The target is an HTH marR-type domain-containing protein.

Target sequence: MASPDTTPDLGELFHGAFRGLRRTWSEQLAPWDLTPHQWRALLTLMRGRRGDPASSGPAGGPAAGADDCAVPGDVRLKDLAERLRIAPRSATEVVDQLEAKGLVRRKPDPTDRRATLIVATPAGQKLFADVQEERRGKSSEYFARLNDHDRAELARILAQLHN

Starting minibinder sequence: PSKEEALENLQILGMIMAVQGYNPEEVTFSEIKAMARRFGFDPEEAAAVLSEDELYDEYLDFFA

Backbone model:
Amino acid sequence: MASPDTTPDLGELFHGAFRGLRRTWSEQLAPWDLTPHQWRALLTLMRGRRGDPASSGPAGGPAAGADDCAVPGDVRLKDLAERLRIAPRSATEVVDQLEAKGLVRRKPDPTDRRATLIVATPAGQKLFADVQEERRGKSSEYFARLNDHDRAELARILAQLHN
Amino acid sequence: PSKEEALENLQILGMIMAVQGYNPEEVTFSEIKAMARRFGFDPEEAAAVLSEDELYDEYLDFFA
């Protein structure tokens, strides 16, 4: 929001810029018919389980050195709910919706028959890649108003605000 | 640092990464740590108060 008579304070400037950026990211999902929770579930599956080698499947989730590598992997439904910070029944609903779209599937956990693993299908993996490409383009567009020098200076200035 | 201070630093780092042209949701935790060192954040201090899984989940939640 522009004020023709006064310069807004820095708090208002940060709030407005950040809200605009988040809106840019959220608008990118609508063409794909994805909710934010559905997208975050796919993102979680494509990144795999971090810091828990027992959740790494044969599909090559990063076990050792987990923080250096993110690959698709099996994720337990319980762990998905925890990572999304939603109730287990809400996570079940998200998975049902994604499964109905053919983007994920359920399978039994071979190490614990009471657990369900969630896996992205090839269609889910392709859709994830397509959405990522779209989001990359939009993020670049949002910051195109700043040249490389100004972006570097903004990053340097923001770094001075850490505790 | 406190847990709250560590999370605030992570949020600032995420904003720096967005300004640098990264899509925050596409960045691995290893890349976050490399960027943290580049900009003077100590990722080992943050990891002392929250696990790396917690830190990454907070990062993703903030930018979701």
């Amino acid at each position: 929001m522009a004020s023709p008579d006064t310069t807004p304070d820095l708090g208002e400037l940060f709030h407005g810029a950040f809200r605009g950026l988040r809106r840019t990211w959220s608008e990118q999902l609508a063409p794909w018919d994805l909710t934010p929770h559905q997208w975050r579930a796919l993102l979680t599956l494509m990144r795999g389980r971090r810091g828990d080698p027992a959740s790494s499947g044969p599909a090559g989730g990063p076990a050792a050195g987990a923080d250096d590598c993110a690959v698709p992997g099996d994720v337990r439904l319980k762990d998905l709910a925890e990572r999304l910070r939603i109730a287990p029944r809400s996570a079940t609903e998200v998975v049902d919706q994604l499964e109905a779209k053919g983007l994920v599937r359920r399978k039994p956990d071979p190490t614990d028959r009471r657990a369900t693993l969630i896996v992205a299908t090839p269609a889910g993996q392709k859709l994830f890649a397509d959405v990522q490409e779209e989001r990359r383009g939009k993020s670049s567009e949002y910051f195109a108003r700043l040249n490389d020098h100004d972006r570097a200076e903004l990053a340097r200035i923001l770094a001075q605000l850490h505790n | 640092p406190s847990k709250e201070e560590a999370l605030e630093n992570l949020q600032i780092l995420g904003m720096i990464m967005a300004v640098q042209g990264y899509n925050p949701e596409e960045v691995t935790f290893s890349e976050i740590k490399a960027m943290a060192r580049r900009f003077g954040f100590d990722p080992e201090e943050a990891a002392a108060v929250l696990s790396e899984d917690e830190l990454y989940d907070e990062y993703l939640d903030f930018f979701a």

All structures and outcomes described here were predicted by a model, and none was measured experimentally.

## Candidate 1

Y56F/F62L, in the binder's fourth helix, was predicted to boost binding over the starting design and became the running best. F56 rested against target R47, which the tyrosine had only grazed. L62 kept the contact with target F18 but lost a backbone hydrogen bond to R22. Binder E25 also gained contacts with target W25 and W39, possibly offsetting packing lost by binder F63 and A64.

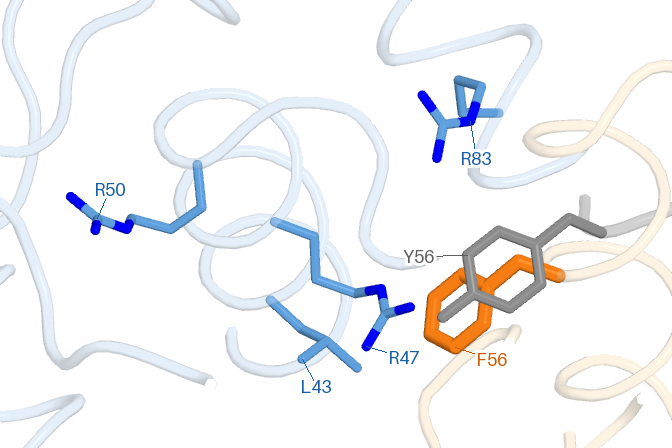
Y56F near target R47 and R83, with the old side chain gray, the new one orange and target residues blue. These views use one predicted model apiece and draw its polar contacts as dashes; some don't hold up in repeat predictions, and the text doesn't count them.

## Candidate 2

With A18I/V27A/F56I/F63R, the modelled interaction got much weaker, and the running best stood. The model could not place this binder reliably. Binder F56 had lain against target R47 and F63 against target L21, so removing both rings and putting a charge beside a leucine may have spoiled the packing.

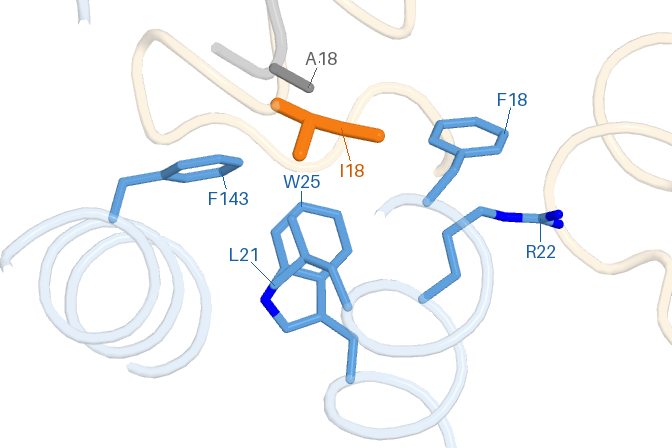
A18I near target L21, W25 and F143.

## Candidate 3

The loop mutations P24E/E25R made the binder far less likely to bind, by the model, and were discarded. Binder P24 had leaned on target W25, while E25 hydrogen-bonded to target W25 and W39 and formed a salt bridge with R135. No dependable pose emerged, but arginine would plausibly repel R135, and losing proline could loosen the loop.

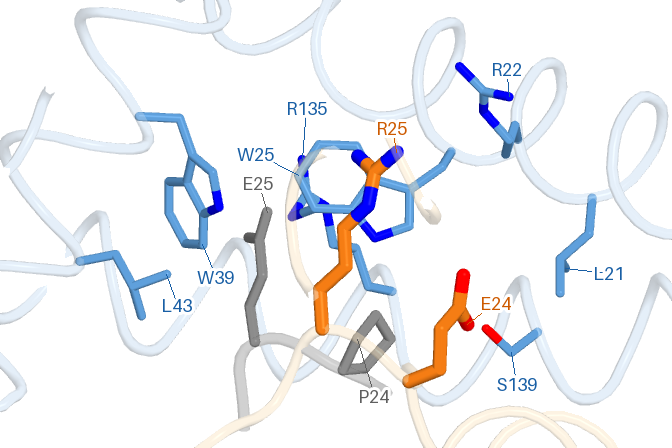
P24E/E25R near target W25, W39 and R135.

## Candidate 4

Q20E/E58D greatly outperformed the running best in silico and replaced it. In the first helix, E20 made less contact with target A155 than glutamine had, while D58 preserved the salt bridge to target R85. These local changes hardly explained the gain. It may have come from new bonds elsewhere: binder N9 to target N163, binder E26 to target R135, and the binder's L50 backbone to target R47.

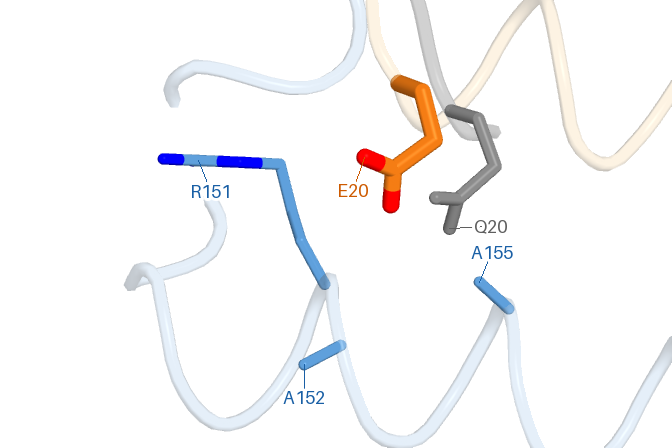
Q20E near target R151 and A155.

## Candidate 5

I12V/G40T was predicted to diminish binding sharply and was dropped. Binder I12 had nestled against target L158, L161 and H162, and the G40 backbone had hydrogen-bonded to H162. Valine may have been too short, or threonine too restrictive for the loop, but there was no trustworthy pose to check.

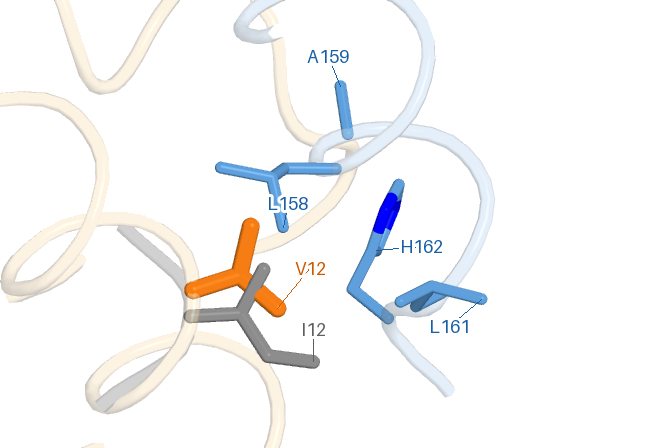
I12V, laid onto the earlier pose, near target L158, L161 and H162.

## Candidate 6

P24M/F29H/F41T/L62R underperformed heavily in silico, leaving the running best in place. Binder P24 had touched target W25, F41 had covered target A159 and H162, and L62 had met target F18. Disturbing several nonpolar contacts at once could explain why the model found no convincing arrangement.

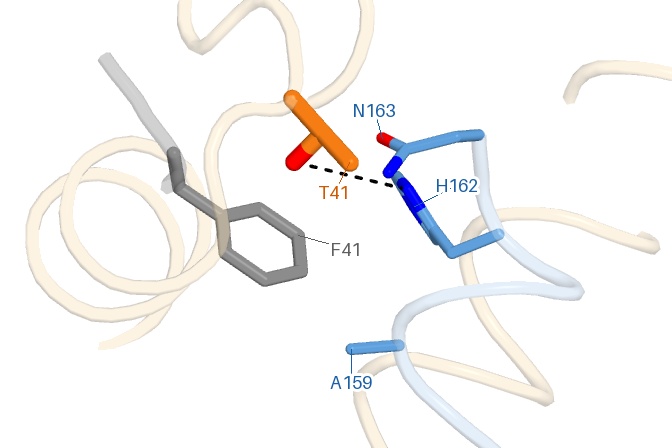
F41T near target A159 and H162.

## Candidate 7

After N23H/G40S/E52I/F63L, the modelled interaction became far weaker and the pose uncertain, so none was kept. Binder N23 and E52 had only brushed the target, whereas G40 bonded to target H162 and F63 sat against target F18 and W25. The glycine and phenylalanine therefore seemed the likelier losses.

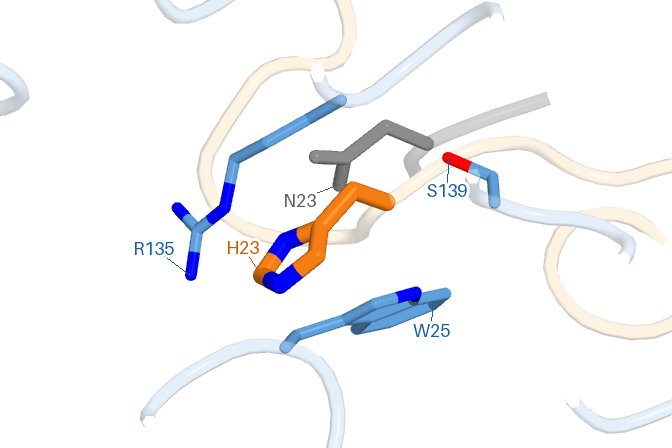
N23H near target W25, R135 and S139.

## Candidate 8

D57A/F63L, both in the fourth helix, left the binder much less likely to bind, by the model, and was set aside. Alanine could not reproduce the salt bridge from binder D57 to target R83, and leucine offered no ring to target F18 and W25. Either loss could have mattered, and the pose was unresolved.

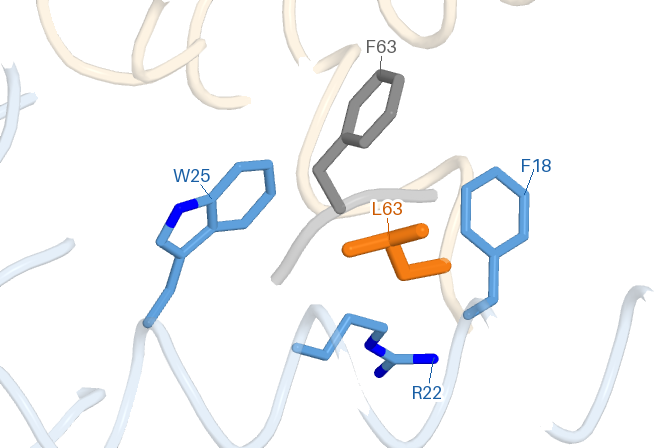
F63L, laid onto the earlier pose, near target F18 and W25.

## Candidate 9

A18L/Y22R/P24A/E31K was predicted to diminish binding severely and was rejected, with no reliable pose. Binder A18 and P24 had both touched target W25, the Y22 backbone had bonded to target S139, and E31 had lacked a steady partner. Altered packing around W25, or added positive charge near an arginine-rich surface, may have been responsible.

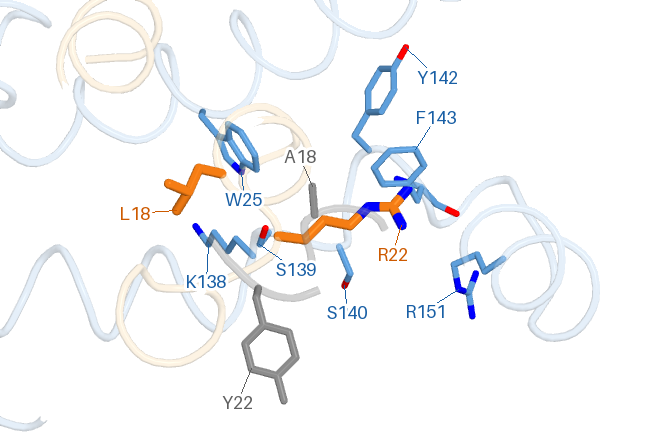
A18L/Y22R, laid onto the earlier pose, near target W25, S139 and F143.

## Candidate 10

N9D/E20R/F56V/L62F underperformed by a wide margin in silico and was not retained. Its placement was uncertain. Binder N9 had hydrogen-bonded to target N163, and aspartate lacks the amide's donor group. R20 may also have been repelled by target R151, while valine offered target R47 less surface than phenylalanine.

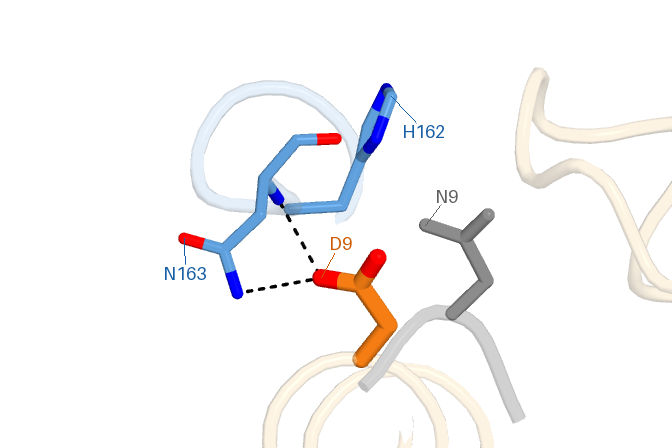
N9D near target H162 and N163.

## Candidate 11

E26S/D57L/L60I made the modelled interaction much weaker and was discarded. S26 still touched target Q132 and L57 still touched target R83, but their respective salt bridges to R135 and R83 were gone. I60 also drew back from target R40 and L43. Contact alone apparently could not replace charge pairing, though the poorer packing may have contributed.

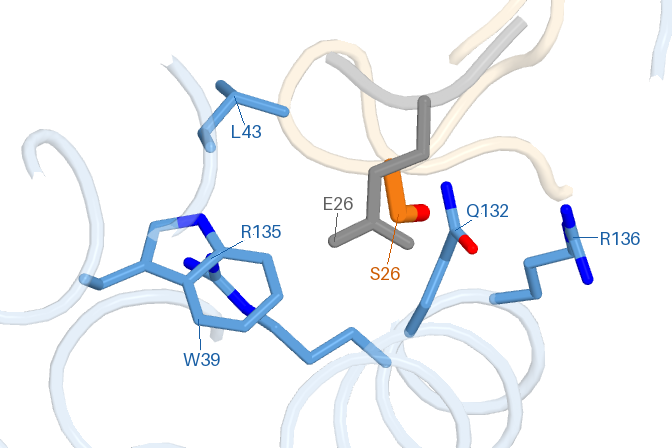
E26S near target Q132 and R135.

## Candidate 12

M15L/E25D/E26D/S30D made the binder more likely to bind, by the model, and became the running best. In the first helix, L15 reached target F14 as well as F18, suggesting that a branched side chain suited this aromatic patch. D25 retained the salt bridge to target R135, D26 switched from R135 to target R50, and both hydrogen-bonded to target Q132. D30 gave up a backbone bond to target D67.

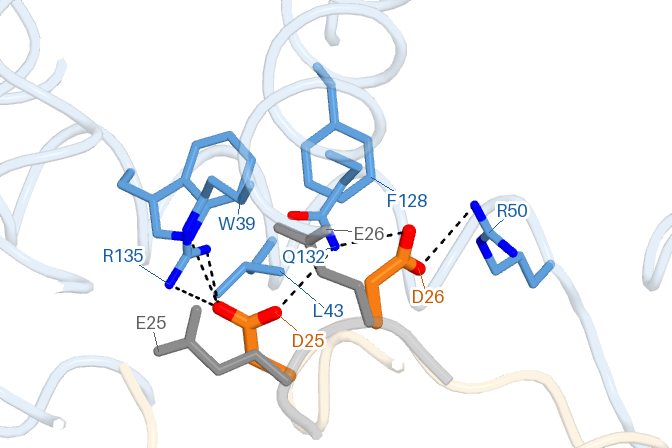
E25D/E26D near target R50, Q132 and R135.

## Candidate 13

E54K/F56Y/D61M was predicted to boost binding and was carried forward. K54 stayed at the fringe of the interface, and the restored Y56 lay against target R47 as phenylalanine had. M61 traded salt bridges with target R40 and R85 for packing against R85, whose side chain has a nonpolar stretch. New contacts from binder N23 to target R135 and S139, and from binder A64 to target R40, may have compensated.

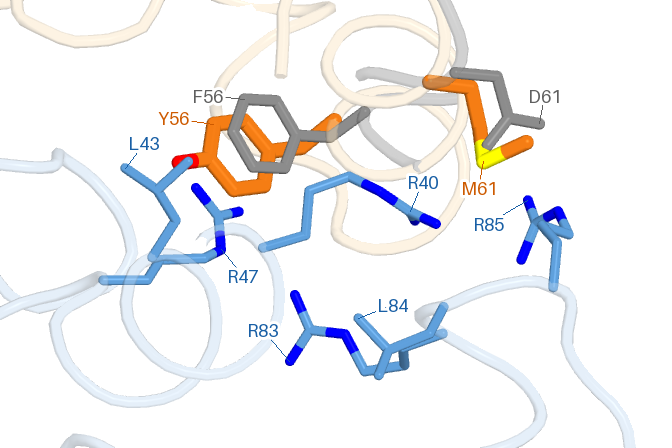
F56Y/D61M near target R40, R47 and R85.

## Candidate 14

A18I/N23I/F29Y/D57E strongly underperformed in silico, and the running best stayed. I18 gained packing against target L21, W25 and F143, and E57 kept the salt bridge to target R83. However, I23 lost the hydrogen bond to the target's R135 backbone, and Y29 left target D52 and P53. The binder shifted and shed bonds to target S139 and R47, losses that probably outweighed the added packing.

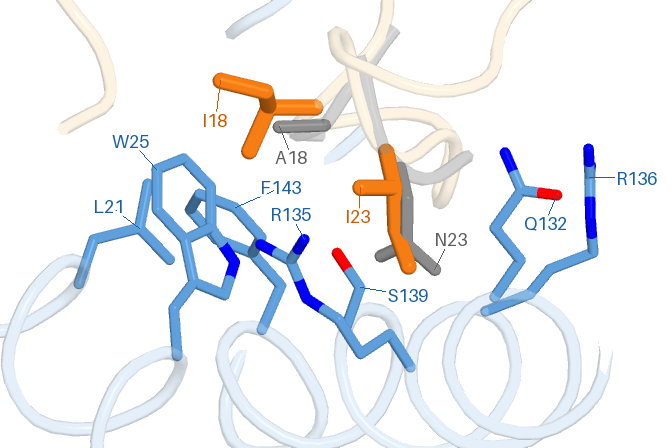
A18I/N23I near target L21, W25, R135 and F143.

## Candidate 15

With I12L/L15M/D26K/D53A, the binder was far less likely to bind, by the model, and the mutations were dropped. In the running best, binder D26 had paired with target R136, and D53 with target R47 and R83. No credible pose remained, perhaps because those acids were gone or because the nonpolar contacts of binder I12 and L15 were reshaped.

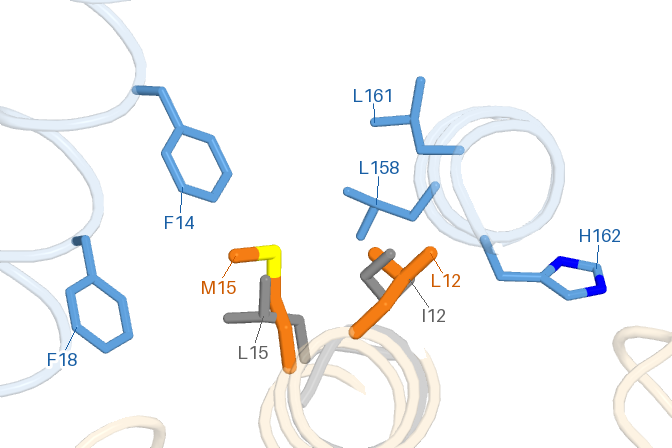
I12L/L15M, laid onto the earlier pose, near target F14, F18 and L158.

## Candidate 16

N9S/F29E/M61K greatly weakened the modelled interaction and was not adopted. The shorter S9 lost the hydrogen bonds to target N163, E29 left target D52 and P53, and K61 lost its backbone bond to target R22 and most contact with R85. Like charges, E29 with target D52 and K61 with target R85, may have encouraged the accompanying shift in pose.

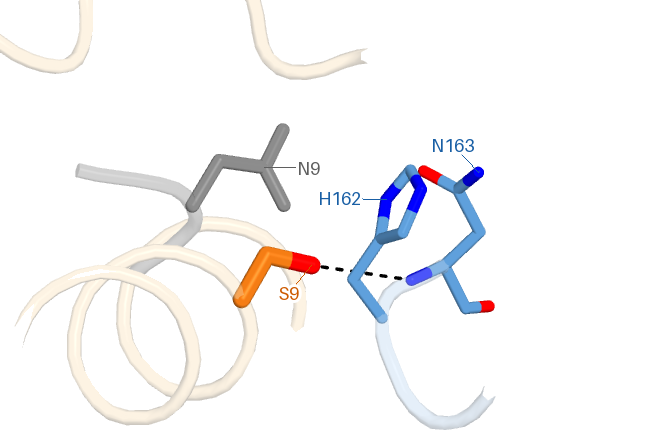
N9S near target H162 and N163.

## The overall best

Candidate 13 was the overall best and far outperformed the start in silico, with a confidently predicted interface. Its net mutations were M15L/Q20E/E25D/E26D/S30D/E54K/E58D/D61M/F62L.

Final sequence: PSKEEALENLQILGLIMAVEGYNPDDVTFDEIKAMARRFGFDPEEAAAVLSEDKLYDDYLMLFA

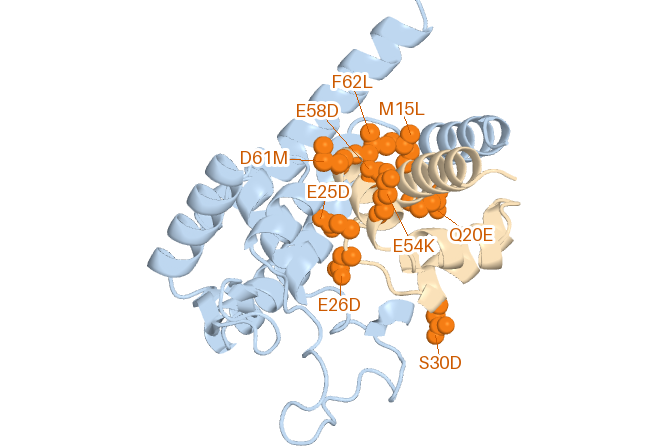
The final complex, with the target pale blue, the binder pale orange and side chains that differ from the start as orange spheres.

## What the predictions favored

Mutations always came in groups, so preferences at single positions remain inferences. The predictions favored a nonpolar face on the binder's first helix: I12, L15, I16 and V19 against target F14, F18, F143 and the helix around L158. Aromatic binder residues extended the interface, with F39 and F41 at target A159, F29 at target P53, F63 at target W25, and either F56 or Y56 at target R47.

Around this packing, the model favored acids at binder positions 25, 26, 53, 57 and 58, facing target R135, R136, R47, R83 and R85, although position 61 accepted methionine. Binder N9 and N23 supplied hydrogen-bonding amides, and P24 and G40 were best left in their loops. The changes to avoid, judging by the candidates that underperformed, were removing those acids, placing positive charges near the target's arginines, and trimming the nonpolar or aromatic side chains at the interface.